The starting design is a 123-residue nanobody, and it has no settled place on its target, a DUF5678 domain-containing protein from the TACK group of archaea. The structures and binding effects described here are a model's educated guesses, not measurements.

Target sequence: MSEILVLFDEYDKNWSWFMEHYEELAERFDGEFVAIYQQRVVDHEKDIGSLMKRIRKKYPLGQVLVEFVSKEKLAFII

Starting nanobody: QVQLVESGGGLVQAGGSLRLSCAASGATSNLVYITWFRQAPGKEREFVAAVDLRDGSTTYLPSVKGRFTISRDNAKNTVYLQMSSLKPEDTAVYYCGGLSRFGDDYPQYRIYWGQGTQVTVSS

This is the structural model for those sequences.
């Protein structure tokens, strides 16, 4: 599988997992960014700079989905 | 925020030609790859071709190399897939995908998908 295929495939899987679990993530990590790798939360932080600094050291960035979660956006998703 | 819209799909006889278009709009300055994928019923999504928007280099699935050509028109923010010598096994929904890279110190990646365009090759 080419490098490009891996990037697109991992993004789709992580995004689907994120959407499926959004309510749980928003309850647990309200007001934070969550980092998702291989369909698991691997880190979270209020400050995206600090989060990305840690993530870039541990993971291939193209395979980590970083998203903001908020209880205010539950109505948007539900 | 990037939108990708595919067009140009349709029904064509084996041996025929078809040109697909992928029009990009929105925050396109951060796009680094435009990619074509295809998916036939009951099969996994398959890479077809990609262009690196920074240097114009191209990559092809071996089974389409020499038959398909990916190209771009920077003035229109559009990438084309020229398909020739089409075979029934090329029948699929063709998707345009884009990969963007944001930030210098803390790069983030985003992937965007179009809706797909049906290509049907009859024997």
């Amino acid at each position: 599988m080419s490098e490009i295929l891996v990037l697109f495939d991992e993004y789709d899987k992580n995004w689907s997992w994120f959407m499926e679990h959004y309510e749980e993530l928003a309850e647990r990590f309200d007001g934070e960014f969550v980092a998702i790798y291989q369909q698991r939360v691997v880190d979270h932080e209020k400050d995206i700079g600090s989060l990305m600094k840690r993530i870039r050291k541990k993971y291939p960035l193209g395979q980590v989905l970083v998203e903001f979660v908020s209880k205010e956006k539950l109505a948007f998703i539900i | 925020q990037v939108q990708l819209v595919e067009s140009g799909g349709g029904l064509v006889q084996a041996g025929g030609s078809l040109r697909l278009s992928c029009a990009a709009s929105g925050a396109t300055s951060n796009l680094v790859y435009i990619t074509w994928f295809r998916q036939a019923p009951g099969k996994e999504r398959e890479f077809v071709a990609a262009v690196d928007l920074r240097d114009g280099s191209t990559t092809y699935l071996p089974s389409v190399k020499g038959r398909f050509t990916i190209s771009r028109d920077n003035a229109k923010n559009t990438v084309y897939l020229q398909m020739s010598s089409l075979k029934p096994e090329d029948t699929a929904v063709y998707y345009c995908g884009g990969l963007s890279r944001f930030g210098d110190d803390y790069p983030q990646y985003r992937i965007y998908w179009g809706q797909g365009t049906q290509v049907t090759v009859s024997s």

Residues are numbered sequentially along each chain, with no antibody numbering scheme. Every substitution is in the nanobody, and each mutant is built on and compared with the current lead, initially the starting design.

## Mutant 1: three neighbors in CDR3

With p.Tyr109Phe, p.Arg110His and p.Ile111Pro, predicted binding goes down. Together they remove a hydroxyl, weaken a positive charge and constrain the backbone. Neither version docks convincingly, so contacts cannot explain the drop.

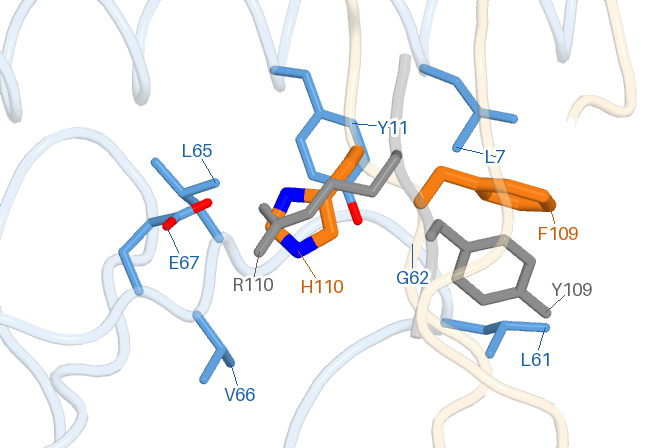
Close-up of p.Tyr109Phe and p.Arg110His near target Tyr11, Leu61 and Glu67, with old side chains gray, new ones orange and target residues blue. Throughout, dashed lines are the polar contacts of just the one model drawn; a bond that most other predictions lack is treated as absent in the text.

## Mutant 2: aspartate at 109

On its own, p.Tyr109Asp is predicted to impair binding. A large aromatic side chain in CDR3 becomes a short acid, which may sacrifice useful hydrophobic surface, but there is still no reliable pose to check this against.

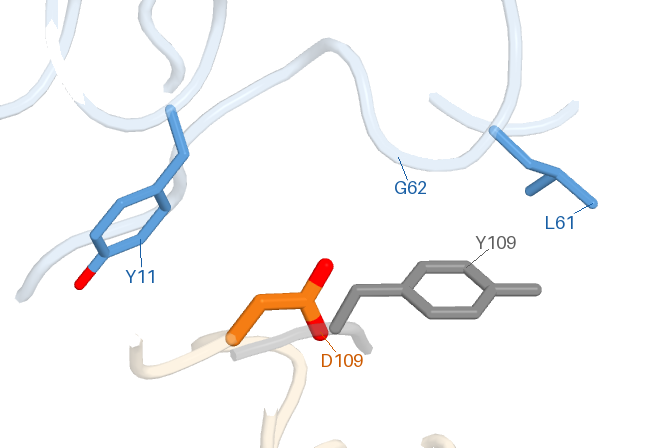
Close-up of p.Tyr109Asp with target Tyr11, Leu61 and Gly62.

## Mutant 3: positions 99, 107 and 109

The p.Leu99Ile, p.Pro107Ser and p.Tyr109His mutant is expected to engage the target less strongly than the current lead. These CDR3 changes move a branch point, loosen the backbone and shrink a ring. Placement remains uncertain, leaving the cause unknown, and the starting design stays in the lead.

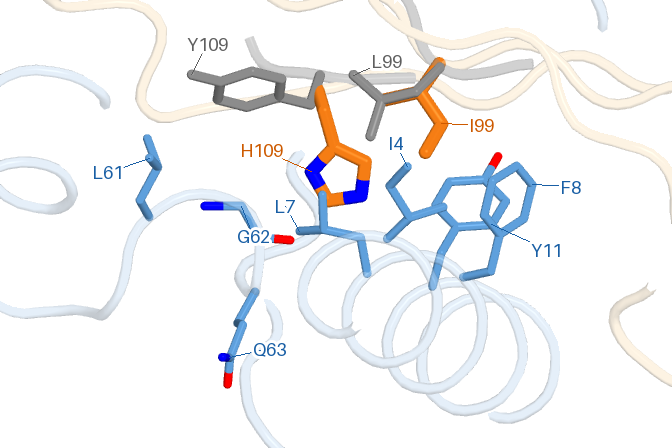
Close-up of p.Tyr109His and p.Leu99Ile with target residues including Leu7, Phe8 and Leu61.

## Mutant 4: alanine at 35

In this model, p.Thr35Ala appears to leave the nanobody better at binding. A credible pose emerges, with Ala35 in CDR1 resting against Phe8 on a target helix. Trimming threonine to a methyl side chain plausibly makes room for that ring and avoids burying a hydroxyl. This mutant becomes the current lead.

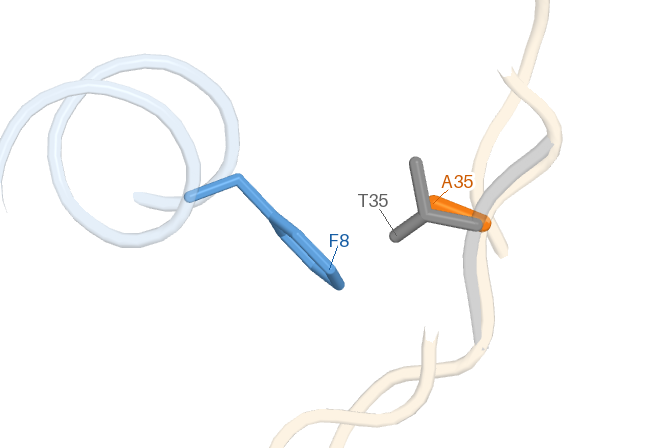
Close-up of p.Thr35Ala with target Phe8, the old binder laid onto the new pose.

## Mutant 5: valine at 111

As for p.Ile111Val, the nanobody is predicted to bind far better. In CDR3, Ile111 touches target Phe8, Tyr11 and Asp12, whereas valine, one carbon smaller, keeps the two aromatics and clears the acid.

Elsewhere, the nanobody's Tyr33 loses target Phe8, but its Pro107 gains target Met52 and Ile55, plus a backbone-to-backbone hydrogen bond with target Gly62. The smaller side chain may let the whole loop seat more closely. Val111 joins Ala35 in the current lead.

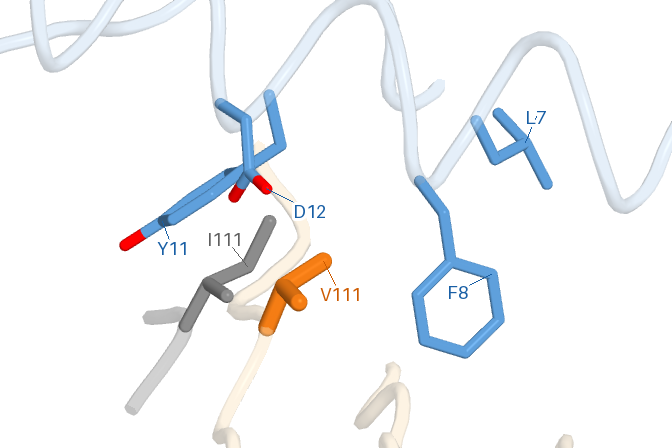
Close-up of p.Ile111Val with target Leu7, Phe8, Tyr11 and Asp12.

## Mutant 6: positions 59, 99 and 107

The predicted affinity of the p.Thr59Phe, p.Leu99Tyr and p.Pro107Asp mutant comes out behind the current lead's. In CDR2, Phe59 leans on target Met1 and Ile4, which threonine only grazes. Tyr99 keeps leucine's partners, target Leu7 and Phe8.

Asp107 retains target Met52 and forms a salt bridge with target Arg56, but gives up proline's contact with Ile55 and its bond to Gly62. The nanobody's Gln108 also loses a hydrogen bond to the backbone of target Val66. The losses may outweigh the gains, though no one substitution can be blamed.

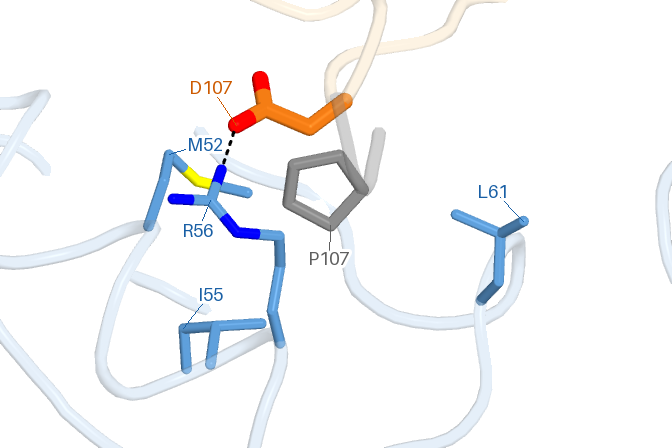
Close-up of p.Pro107Asp with target Met52, Ile55, Arg56 and Leu61.

## Mutant 7: positions 33, 107 and 111

With p.Tyr33Asn, p.Pro107Thr and p.Val111Asn, predicted binding falls sharply, and the pose becomes unreliable. In the current lead, these positions meet largely hydrophobic partners: Tyr33 touches target Ile4, Pro107 target Met52 and Ile55, and Val111 target Phe8 and Tyr11. Small polar replacements at all three probably remove too much nonpolar contact.

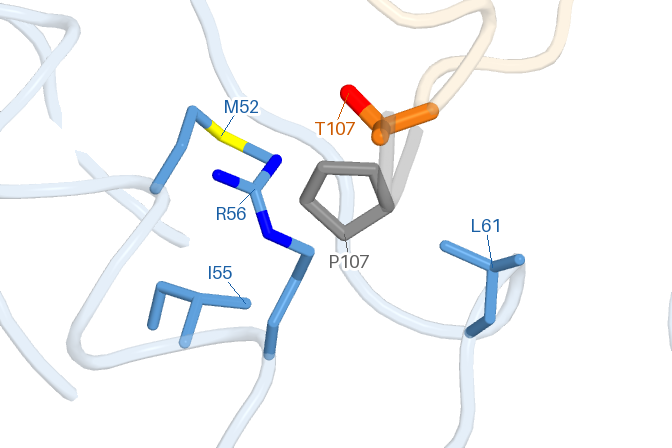
Close-up of p.Pro107Thr with target Met52, Ile55, Arg56 and Leu61.

## Mutant 8: positions 57, 99 and 107

The combination of p.Ser57Asn, p.Leu99Tyr and p.Pro107Asp is predicted to impair binding. Position 57 in CDR2 has no lasting target contact either way. Tyr99 stays against target Leu7 and Phe8, while Asp107 touches target Met52 and Leu61 and pairs with Arg56. The hydrogen bonds to target Gly62 and Val66 disappear again, so a salt bridge evidently does not guarantee a net gain.

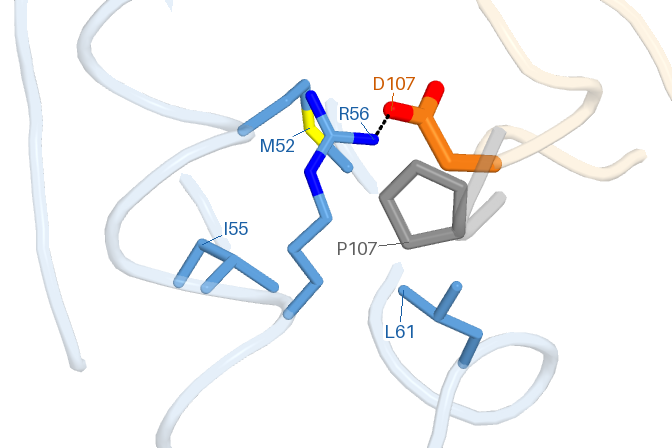
Close-up of p.Pro107Asp beside target Met52, Ile55, Arg56 and Leu61.

## Mutant 9: tyrosine at 99

The single p.Leu99Tyr mutant is expected to engage the target less strongly than the current lead. Tyrosine preserves the contacts with target Leu7 and Phe8 and adds a hydrogen bond to the backbone of target Gly62. However, the nanobody's Pro107 loses its own bond to Gly62, its Tyr109 leaves target Leu7, and its Asp105 leaves target Arg56. In this loop context, the larger ring seems to displace its neighbors.

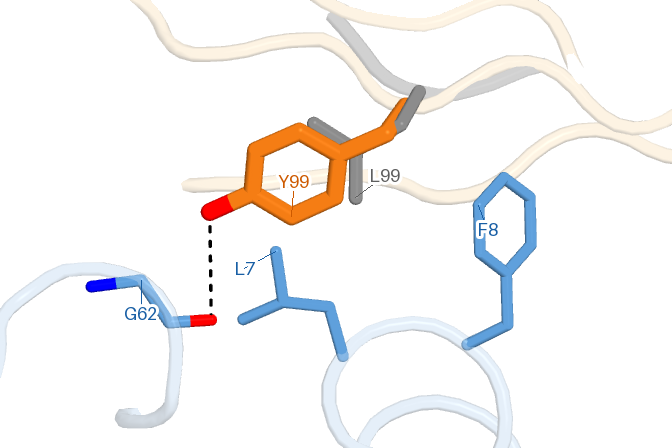
Close-up of p.Leu99Tyr with target Leu7, Phe8 and Gly62.

## Mutant 10: glutamine at 105

In this model, p.Asp105Gln appears to leave the nanobody worse at binding. Asp105 in CDR3 lies against target Arg56, which the neutral glutamine only brushes. The nanobody's Tyr106 picks up target Lys53 and Arg56, while its Pro107 trades target Met52, Ile55 and Gly62 for Leu61. An acid near Arg56 may help hold the loop in position.

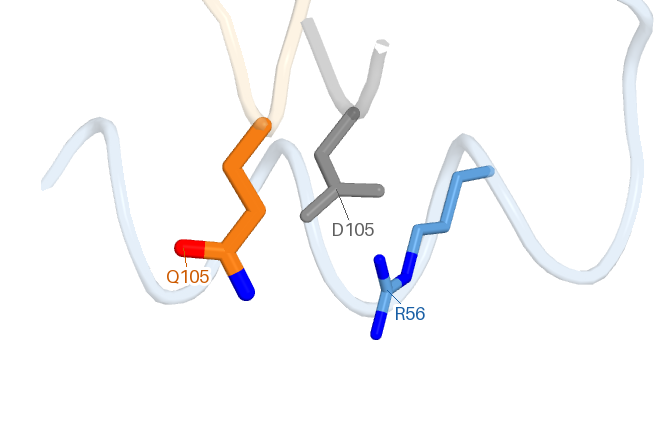
Close-up of p.Asp105Gln with target Arg56.

## Mutant 11: leucine at 101

As for p.Arg101Leu, the nanobody is predicted to bind far worse. Neither side chain makes sustained contact with the target from this CDR3 position. Yet the nanobody's Asp105 loses target Arg56, and its Pro107 loses target Ile55 and the bond to Gly62. The arginine may therefore support the loop's shape from outside the interface.

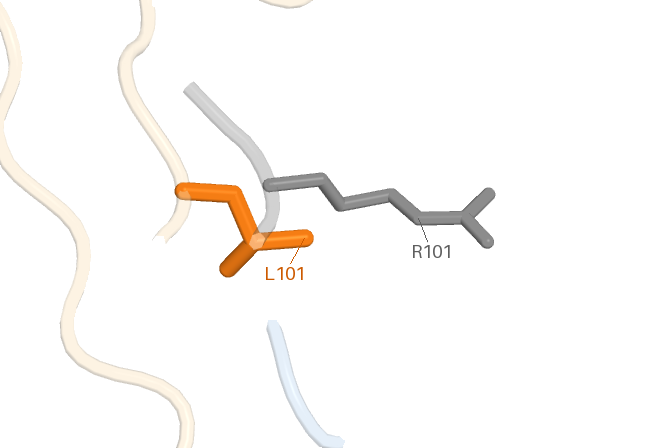
Close-up of p.Arg101Leu, with no target residue near enough to draw.

## Mutant 12: positions 97, 99 and 111

The predicted affinity of the p.Gly97Ile, p.Leu99Tyr and p.Val111Ala mutant comes out far behind, and the model can no longer place it with confidence. In the current lead, all three CDR3 positions border target Phe8, Gly97 only lightly. Adding bulk at 97 and 99 while removing it at 111 may spoil the fit around that ring.

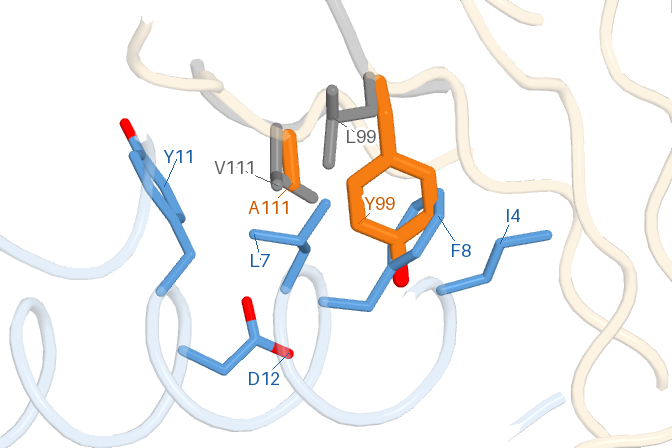
Close-up of p.Val111Ala and p.Leu99Tyr with target residues including Leu7, Phe8 and Tyr11, the mutant laid onto the earlier design's pose.

## Mutant 13: methionine at 108

With p.Gln108Met, predicted binding drops steeply. Gln108 in CDR3 lies along Leu65 and Val66 on a target strand and hydrogen-bonds to the Val66 backbone. Methionine still touches Val66 but lacks the amide for that bond, and reaches toward target Ile48 and Met52. The nanobody's Pro107 meanwhile loses target Met52 and Ile55, suggesting that the new hydrophobic contacts come at its expense.

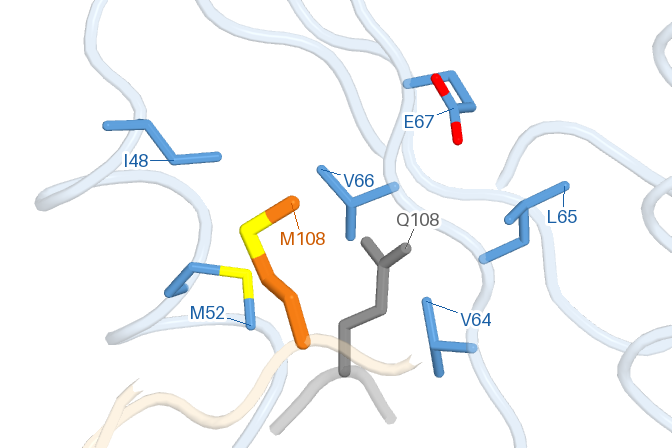
Close-up of p.Gln108Met with target residues including Ile48, Met52, Leu65 and Val66.

## Mutant 14: positions 33, 106 and 109

Together, p.Tyr33Gln, p.Tyr106Lys and p.Tyr109His are predicted to impair binding severely, leaving no dependable pose. In the current lead, Tyr33 covers target Ile4, Tyr106 target Met52, and Tyr109 target Leu7, Leu61 and Gly62. More polar side chains probably suit these greasy surfaces poorly, though their separate effects are unknown.

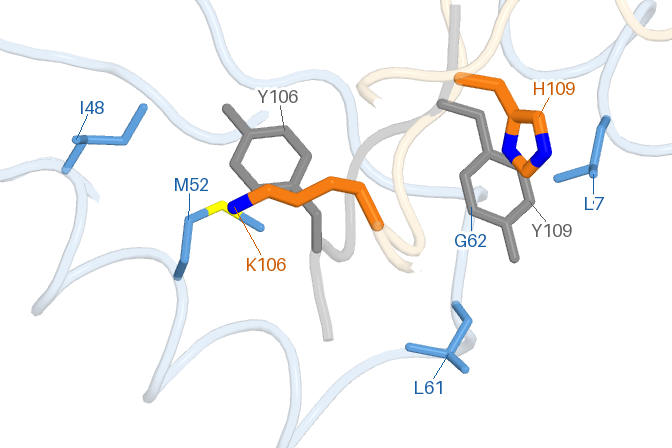
Close-up of p.Tyr109His and p.Tyr106Lys with target residues including Leu7, Met52 and Leu61.

## Mutant 15: positions 98, 109 and 111

The p.Gly98Phe, p.Tyr109Trp and p.Val111Leu mutant is expected to engage the target far less strongly, and its placement becomes uncertain. All three CDR3 side chains grow. In the current lead, Gly98 skims target Phe8, Tyr109 meets target Leu7, and Val111 meets target Phe8 and Tyr11, so crowding against this helix is a plausible cause.

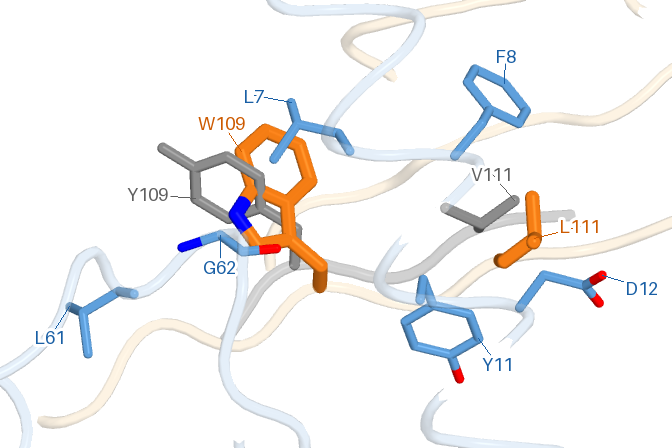
Close-up of p.Tyr109Trp and p.Val111Leu with target residues including Leu7, Phe8 and Tyr11.

## Mutant 16: leucine at 109

In this model, p.Tyr109Leu appears to leave the nanobody much worse at binding. Leucine keeps tyrosine's contacts with target Leu7 and Gly62 but misses Leu61, and the nanobody's Asp105 loses target Arg56. Hydrophobicity alone seems insufficient here, perhaps because tyrosine's length and shape help it span the target's helix and loop.

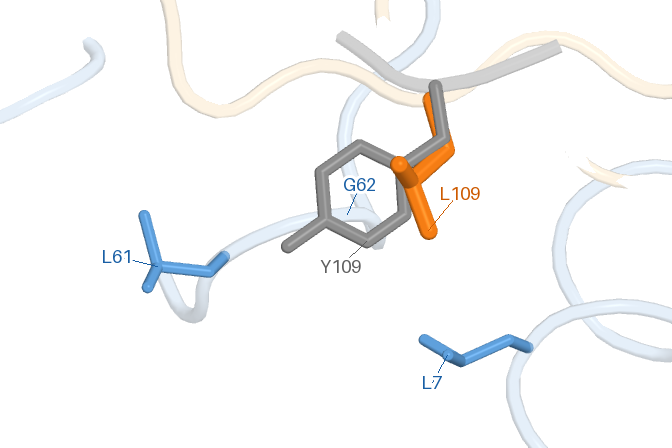
Close-up of p.Tyr109Leu with target Leu7, Leu61 and Gly62.

## Mutant 17: positions 32, 99 and 107

As for p.Val32Ile, p.Leu99Tyr and p.Pro107Asp together, the nanobody is predicted to bind better, and this mutant becomes the current lead. Position 32 in CDR1 has no steady partner on the target before or after. Tyr99 keeps target Leu7 and Phe8 and hydrogen-bonds to the Gly62 backbone. Asp107 keeps target Met52, gives up Ile55 and Gly62, and forms the salt bridge with Arg56.

Elsewhere, the nanobody's Tyr33 gains target Leu7 and its Arg110 gains target Tyr11. Its Asp105 and Tyr106 lose target Arg56 and Met52, respectively, and its Gln108 loses the bond to target Val66.

Mutants 6 and 8 share Tyr99 and Asp107 but lack Tyr99's bond to target Gly62. Ile32 may indirectly help the pair settle, but it is never tested alone, and the contacts do not show how it would act.

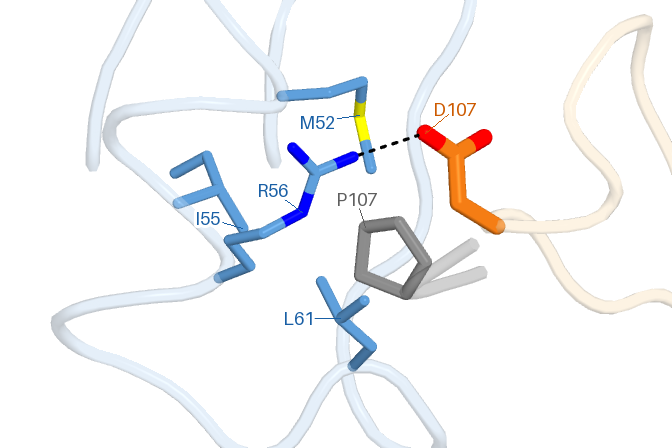
Close-up of p.Pro107Asp among target Met52, Ile55, Arg56 and Leu61.

## What this target wants

Mutant 17 is the best design overall, with a confidently modelled interface and far better predicted binding than the start. It carries p.Val32Ile, p.Thr35Ala, p.Leu99Tyr, p.Pro107Asp and p.Ile111Val.

Final nanobody: QVQLVESGGGLVQAGGSLRLSCAASGATSNLIYIAWFRQAPGKEREFVAAVDLRDGSTTYLPSVKGRFTISRDNAKNTVYLQMSSLKPEDTAVYYCGGYSRFGDDYDQYRVYWGQGTQVTVSS

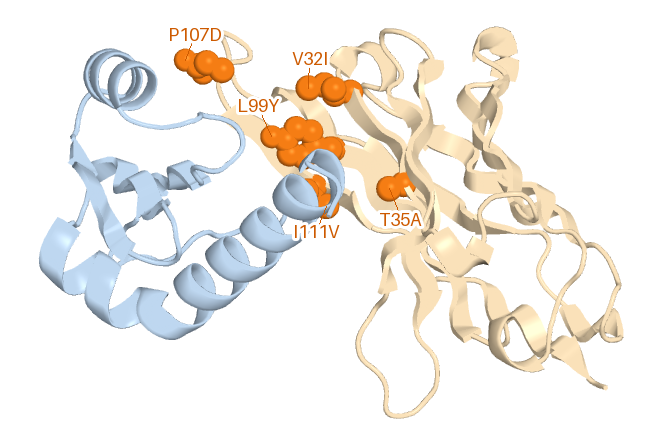
The whole final complex, with the target pale blue, the binder pale orange and side chains that differ from the start shown as orange spheres.

The predictions favor a close hydrophobic fit around target Phe8, supplied by the nanobody's Ala35, Tyr99 and Val111 and its framework residues Phe37 and Trp113. Along the same helix, nanobody Tyr33 and Ala50 cover target Ile4, and Phe37 and Phe47 cover target Leu5. The clearest preferences are for a tiny side chain at 35, a compact branched one at 111, and tyrosine at 109 against target Leu61 and Gly62.

Complementary charges accompany this core: nanobody Arg45 pairs with target Asp12, Arg110 with target Glu67, and Asp107 with target Arg56. Asp107 and Tyr99 are favored only as a package with Ile32.

The predictions also favor keeping the nanobody's Arg101, Asp105 and Gln108, although these are tested only before that package arrives. They argue against adding several bulky side chains around target Phe8, making several hydrophobic contact positions polar at once, or gaining one contact at the cost of how the rest of CDR3 sits.